Shaping a nanobody against a putative bacterial translation initiation inhibitor

The surface covered on this target, a putative translation initiation inhibitor from bacteria, consists mostly of loops, with a hydrophobic helical patch and an arginine on a strand. All structures and effects here are computed predictions, untested in the laboratory.

Target: MTRQLISSGSAFEEVAGYSRAVAQDPWVFVSGTSGYKNGEISDDVAEQARQALDTIAQALAQGGASLKDVVRVRAFVTEASFFERIAPVLGEAFRGVRPANTTVVTGLVDPKMKVEIEVTALKS

Starting nanobody: QVQLVETGGGLVQPGGSLRLSCTASGFTDDNVFMNWVRQAPGKGLEWLSLINVKSDFISYADSVKGRFTISRDNAKNTLYLQMNSLQPDDTAVYFCARQPIGAYDLPIDAYSHWGQGTQVTVSS

The predicted pose of the binder on its target:
Amino acid sequence: MTRQLISSGSAFEEVAGYSRAVAQDPWVFVSGTSGYKNGEISDDVAEQARQALDTIAQALAQGGASLKDVVRVRAFVTEASFFERIAPVLGEAFRGVRPANTTVVTGLVDPKMKVEIEVTALKS
Amino acid sequence: QVQLVETGGGLVQPGGSLRLSCTASGFTDDNVFMNWVRQAPGKGLEWLSLINVKSDFISYADSVKGRFTISRDNAKNTLYLQMNSLQPDDTAVYFCARQPIGAYDLPIDAYSHWGQGTQVTVSS
Repeated sequence: MTRQLISSGSAFEEVAGYSRAVAQDPWVFVSGTSGYKNGEISDDVAEQARQALDTIAQALAQGGASLKDVVRVRAFVTEASFFERIAPVLGEAFRGVRPANTTVVTGLVDPKMKVEIEVTALKS
Repeated sequence: QVQLVETGGGLVQPGGSLRLSCTASGFTDDNVFMNWVRQAPGKGLEWLSLINVKSDFISYADSVKGRFTISRDNAKNTLYLQMNSLQPDDTAVYFCARQPIGAYDLPIDAYSHWGQGTQVTVSS
């Protein structure tokens, strides 16, 4: 079995010992992903979720997968009221896919982060 | 707005030392890593070191570990890089760059705020 480490190019991957994603057939595991892009993040939790899913899709593609292959989603929100804000975003992204999902309220590492999403994909 | 200005570059003989400074203005956010990055002639960006606001989380690239020391003086809003045992392959433009902690998974070329850089030349 060949394990592929997928990198974002971040210096922090070495510092914290992590990868953007890990692909080992038939699996792709994507690290927890925020709404940050290019050092900026939206104030709107729905937009943060959309950006996180876009970043996730790009990481999955490097592992030969897509959102259609996702079987497991974990969503972490900083307030309970954000659940209803992100649910339609997840519903649209996973239309016809319906992965297993856990959504919980928790603190995140940066006060501007309102949601973080991780996924696991199983390639057919 | 955030401005970063590097100083302290110059010409030094092999084995010599330099101390770079990076003075920040226009922000008080303590949820950032401050970074040193260099670019040698004709090469890509190379991450060197990071430090958090309290100076209790510090990391170095293997290429400079033991020779370079990052520090900061928060009262002066200044970041430092002490460079010892300099060799010709340390010749580069040296930049400081700001990275929000939640944006830790950014490639180094995507940091949002950079200084103009200061030239370090190690030559006999």

Numbering runs sequentially along each chain, not by an antibody scheme. Target residues are marked as such; all others are the nanobody's. Each step is made on, and compared with, the best design so far, called the working design.

Problem. In CDR3, Y104 rests against target F12 and Y18, and its backbone hydrogen-bonds to target S10. What does Y104H do?

Solution. The predicted effect is negative. Histidine keeps those contacts and adds hydrogen bonding to target Y18, while the D105 side chain loses its bonds to target S8 and Y18. The smaller, more polar ring may cover the aromatic patch less well.

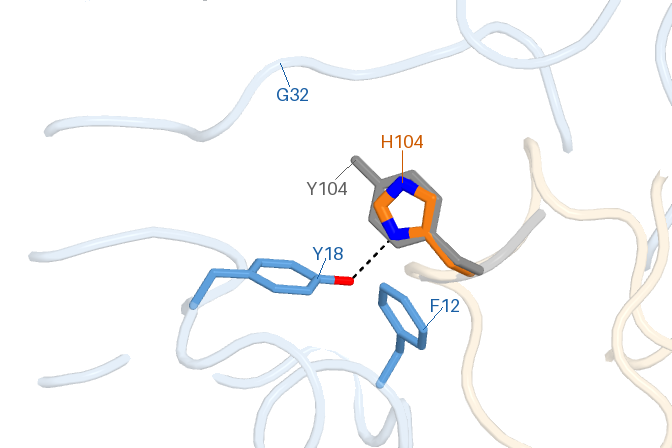
Y104H beside target F12, Y18 and G32, with the old side chain gray, the new one orange and target residues blue. Here and below, any dashes link polar atoms that lie close in one sampled model; the discussion ignores those that don't recur across predictions.

Problem. Along CDR3, I101 grazes target V109 and D110, the G102 backbone bonds to target D110, and L106 contacts target S10 and N38. How does I101V/G102A/L106Y fare?

Solution. It has a strongly negative predicted effect. No reliable binding arrangement emerges, and no single substitution can be blamed.

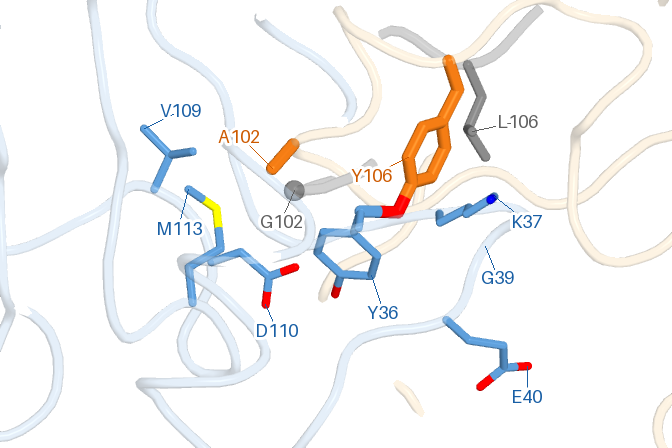
L106Y and G102A with target Y36, K37 and D110.

Problem. N31 in CDR1 touches target P111, Y104 meets target F12 and Y18, and P107 in CDR3 lies on target G9. What follows from N31W/Y104L/P107L?

Solution. The prediction is sharply negative, with the nanobody's placement uncertain. Losing both an aromatic ring and proline's rigidity may contribute.

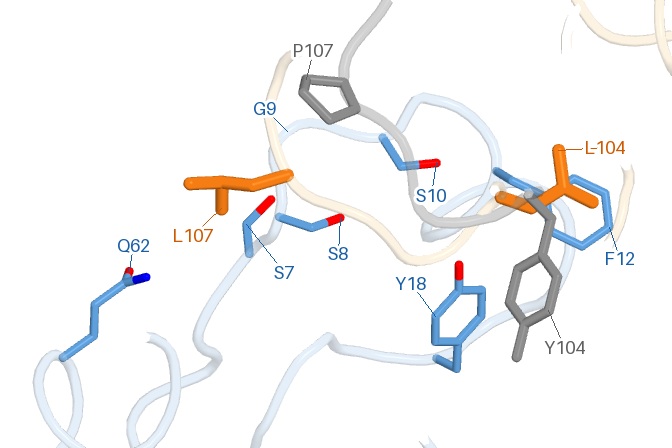
Y104L and P107L near target G9, F12 and Y18.

Problem. D105 in CDR3 forms a salt bridge with target R20 and hydrogen-bonds to target S8 and Y18, but sits near the like-charged target E13. What about D105G?

Solution. The predicted effect is large and negative, leaving no convincing complex. Glycine removes the carboxylate and loosens the backbone, which probably outweighs any relief from repulsion.

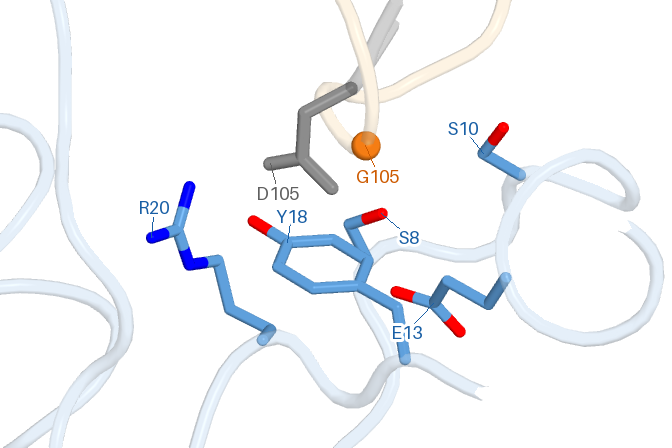
D105G among target S8, E13, Y18 and R20.

Problem. G102 bonds to target D110, Y104 lies against target F12 and Y18, and P107 meets target G9. How does G102P/Y104F/P107L compare?

Solution. It comes out strongly negative, without a dependable modelled fit. Proline restricts the backbone and lacks an amide hydrogen, making position 102 a suspect, though an unproven one.

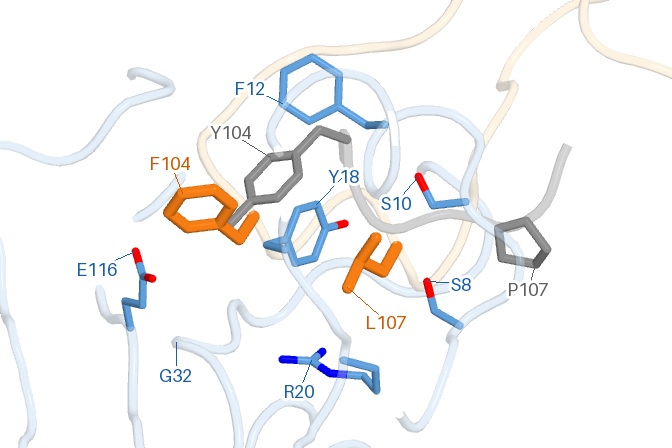
Y104F and P107L, overlaid on the working design's pose, near target S10, F12 and Y18.

Problem. P100 in CDR3 leans on target Y36, while G102 and P107 contact target D110 and G9, respectively. What happens with P100K/G102W/P107S?

Solution. A heavily negative effect is predicted, and the interface is unresolved. Replacing glycine and prolines together may reshape the loop.

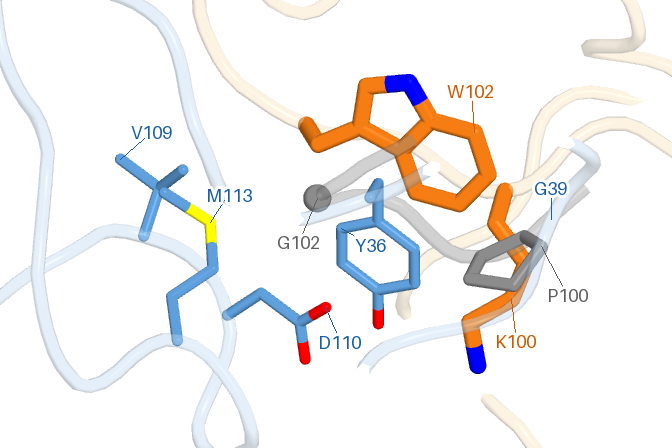
G102W and P100K with target Y36, G39 and D110.

Problem. S59 in CDR2 touches target V15, G102 bonds to target D110, and D105 pairs with target R20. Does S59G/G102E/D105L help?

Solution. The predicted effect is strongly negative, with no trustworthy placement. Leucine cannot form the salt bridge, although the other substitutions may also cost something.

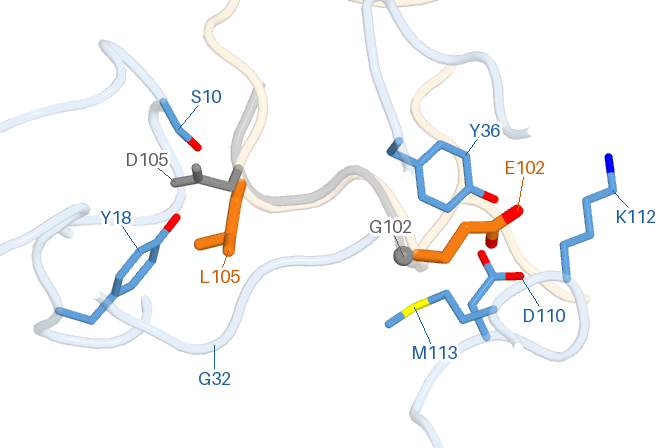
D105L and G102E, overlaid on the working design's pose, near target Y18 and D110.

Problem. What does G102E do alone, at the glycine whose backbone bonds to target D110?

Solution. It suffices for a large negative predicted effect and an uncertain complex. The loop may need glycine's small size or backbone freedom, and glutamate could also repel target D110.

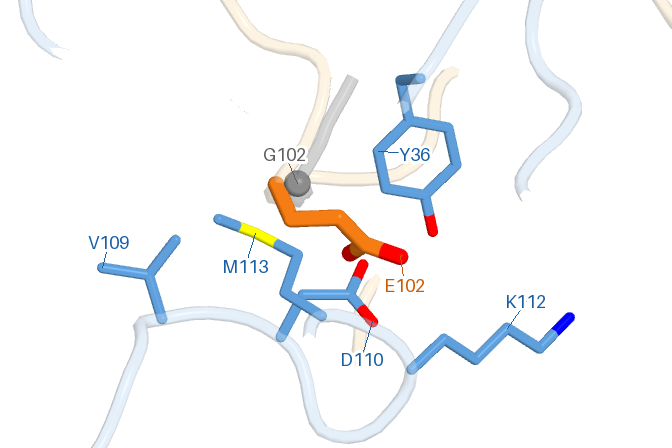
G102E, overlaid on the working design's pose, beside target Y36, D110 and M113.

Problem. G102, D105 and P107 engage target D110, R20 and G9, respectively. Where does G102A/D105Y/P107R lead?

Solution. The prediction is steeply negative and yields no reliable contacts. A plausible reason is that it alters both the glycine and the aspartate already found sensitive.

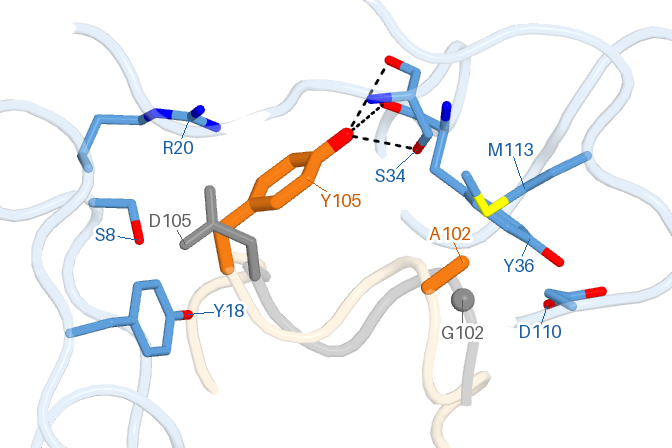
D105Y and G102A with target Y18, R20 and D110.

Problem. The working design is still the starting sequence, with Y104 against target F12 and Y18. What should we expect from Y104W?

Solution. The predicted effect is positive, and W104 is carried forward. It keeps the same partners, including the backbone bond to target S10, and L106 now reaches target K37. A110 gains a backbone bond to target G39, and D105 loses its side-chain bonds to target S8 and Y18. Those shifts at A110 and D105 also accompany histidine, so tryptophan's broader hydrophobic ring is the likelier explanation.

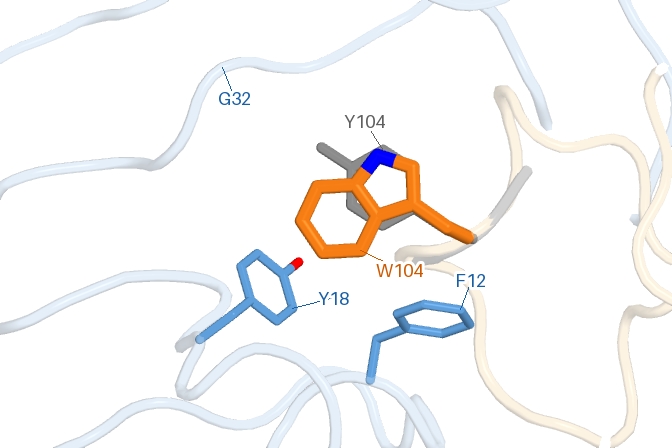
Y104W beside target F12, Y18 and G32.

Problem. D29 in CDR1 skims target K112. In CDR3, L106 now rests on target Y36 and K37, and Y111 brushes target A11, N38 and G39. What does D29G/L106D/Y111R bring?

Solution. Its predicted effect is strongly negative. D106 touches target N38 and bonds to the backbone of target G39, while G29 and R111 find no lasting partner. Despite some gains elsewhere, L50 leaves target F12, and A110 and S112 lose target G39. These losses may explain the decline, but cannot be assigned to one substitution.

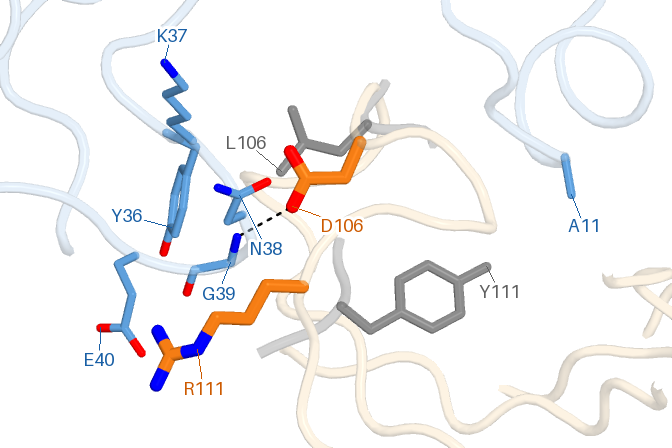
L106D and Y111R near target A11, Y36, N38 and G39.

Problem. F57 in CDR2 covers target F12 and V15, L106 meets target Y36 and K37, and A110 in CDR3 contacts target N38 and G39. How does F57W/L106E/A110S fare?

Solution. A positive effect is predicted, so all three enter the working design. W57 and S110 preserve the earlier contacts. E106 retains leucine's packing and adds hydrogen bonds to the backbone of target N38 and G39. Glutamate, longer than aspartate, may have the reach to do both jobs, though its contribution is not isolated.

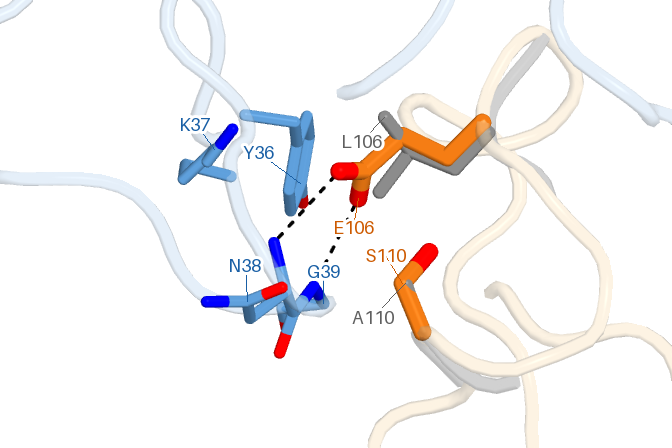
L106E and A110S with target Y36, K37, N38 and G39.

Problem. S59 sits against target V15, P100 against target Y36, and G102 bonds to target D110. What comes of S59Y/P100I/G102R?

Solution. The predicted effect is very negative, and the binding geometry is unclear. Arginine could complement target D110 in charge, but the result fits a need for glycine here.

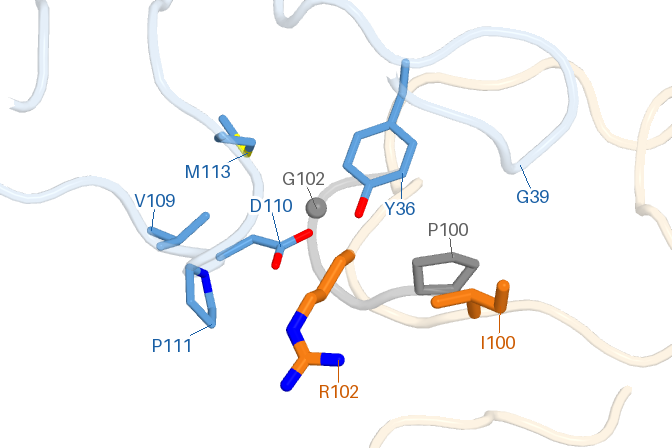
G102R and P100I near target Y36, V109 and D110.

Problem. W104 covers target F12 and Y18, D105 pairs with target R20, and Y111 only grazes target A11. What about W104G/D105K/Y111R?

Solution. Here the prediction is strongly negative, with no credible docked arrangement. Removing the ring and bringing a positive charge toward target R20 are both likely costs.

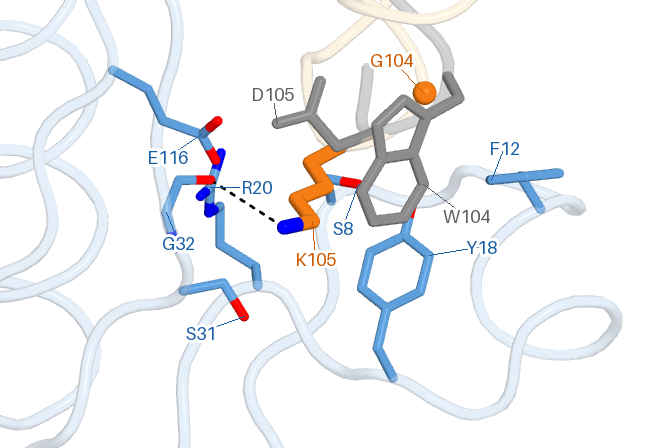
D105K and W104G with target F12, Y18 and R20.

Problem. S112, late in CDR3, touches target G39. Does S112D make a difference?

Solution. The predicted effect is about neutral, and serine stays. Aspartate touches the same glycine, apparently finding no partner for its charge.

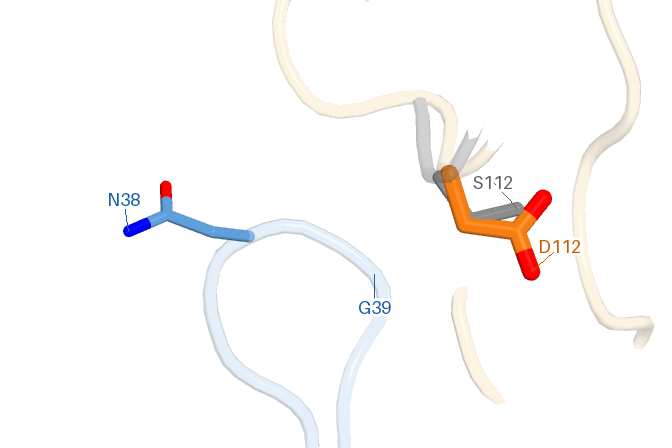
S112D beside target N38 and G39.

Problem. W57 lies over target F12 and V15, D105 pairs with target R20, and P107 meets target G9. How does W57L/D105Y/P107L compare?

Solution. A large negative effect is predicted, and the nanobody has no settled position. Loss of the salt bridge is one probable cause.

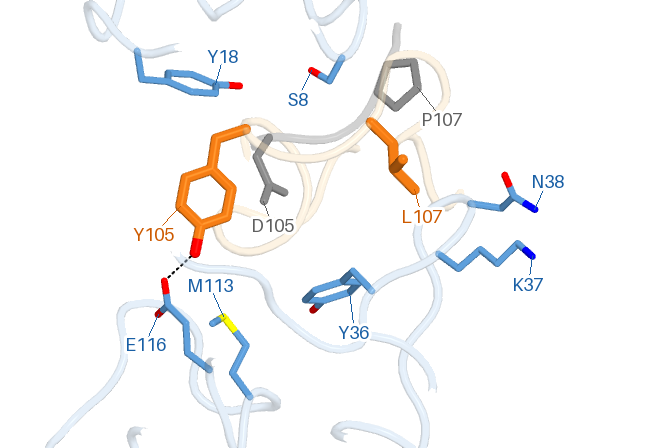
D105Y and P107L near target S8, Y18 and Y36.

Problem. N31 touches target P111, D105 engages target R20, and I108 in CDR3 bonds backbone to backbone with target G9. What does N31L/D105Y/I108T do?

Solution. The prediction is deeply negative, without a reliable interface. This matches the other replacements of D105, though it does not clear the accompanying substitutions.

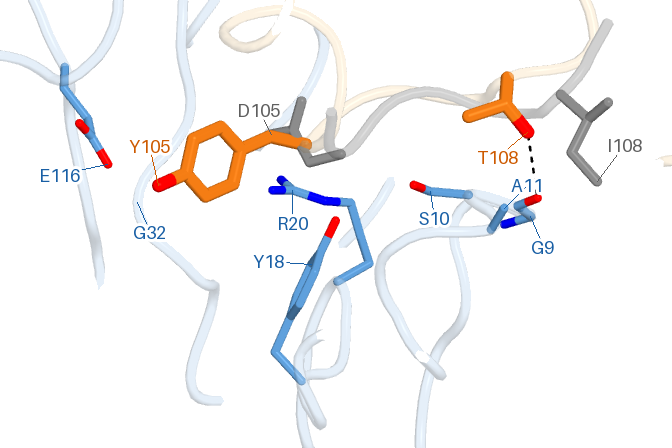
D105Y and I108T with target G9, Y18 and R20.

Problem. N52 and D56 in CDR2 make no persistent target contact, and I101 lightly brushes target V109 and D110. What follows from N52F/D56N/I101L?

Solution. The predicted effect is positive, and all three are kept. L101 settles against target V109 and D110, and P100 gains contact with target G39. Leucine's different branching may fit better, but F52 and N56, though still without steady partners, could help indirectly.

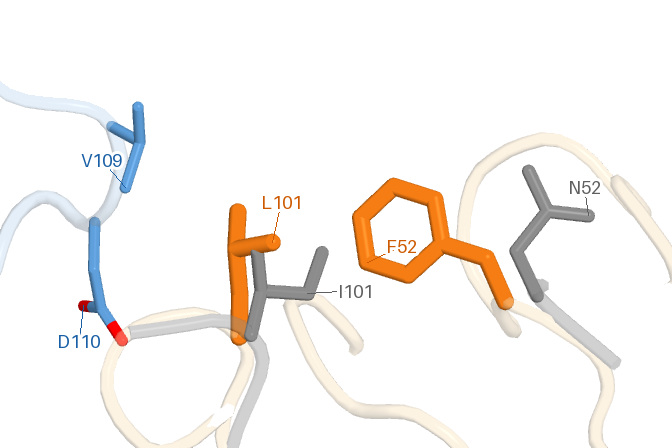
I101L and N52F, shown with target V109 and D110.

The best design overall carries N52F/D56N/F57W/I101L/Y104W/L106E/A110S. Relative to the start, the predicted effect is strongly positive, and the interface is modelled with confidence.

Final nanobody: QVQLVETGGGLVQPGGSLRLSCTASGFTDDNVFMNWVRQAPGKGLEWLSLIFVKSNWISYADSVKGRFTISRDNAKNTLYLQMNSLQPDDTAVYFCARQPLGAWDEPIDSYSHWGQGTQVTVSS

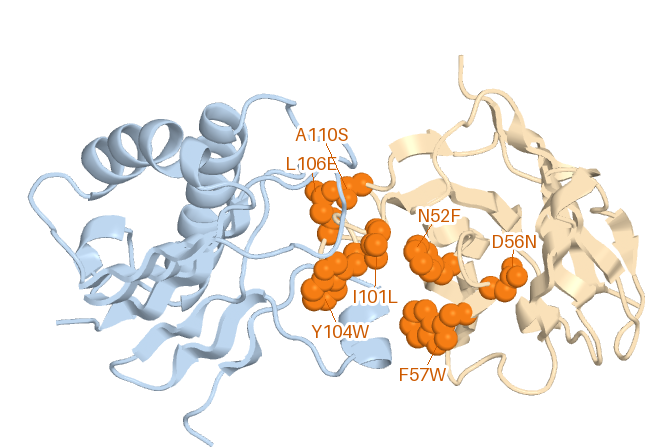
The final complex, with the target pale blue, the nanobody pale orange and side chains that differ from the start as orange spheres.

What does this target want from a binder? The predictions favor a CDR3 with glycine at 102 beside target D110, a large aromatic ring at 104 against target F12 and Y18, and aspartate at 105 paired with target R20. Single substitutions support each of these. With less certainty, because they arrive in groups, the predictions favor leucine at 101 against target V109, glutamate at 106 along the target loop from Y36 to G39, and tryptophan at 57, which joins F33, W47 and L50 over the target's helical patch.

They argue against adding a side chain at 102, shrinking the ring at 104 or removing the acid at 105. The prolines at 100 and 107 also seem worth keeping, although they are only ever replaced alongside other sensitive positions.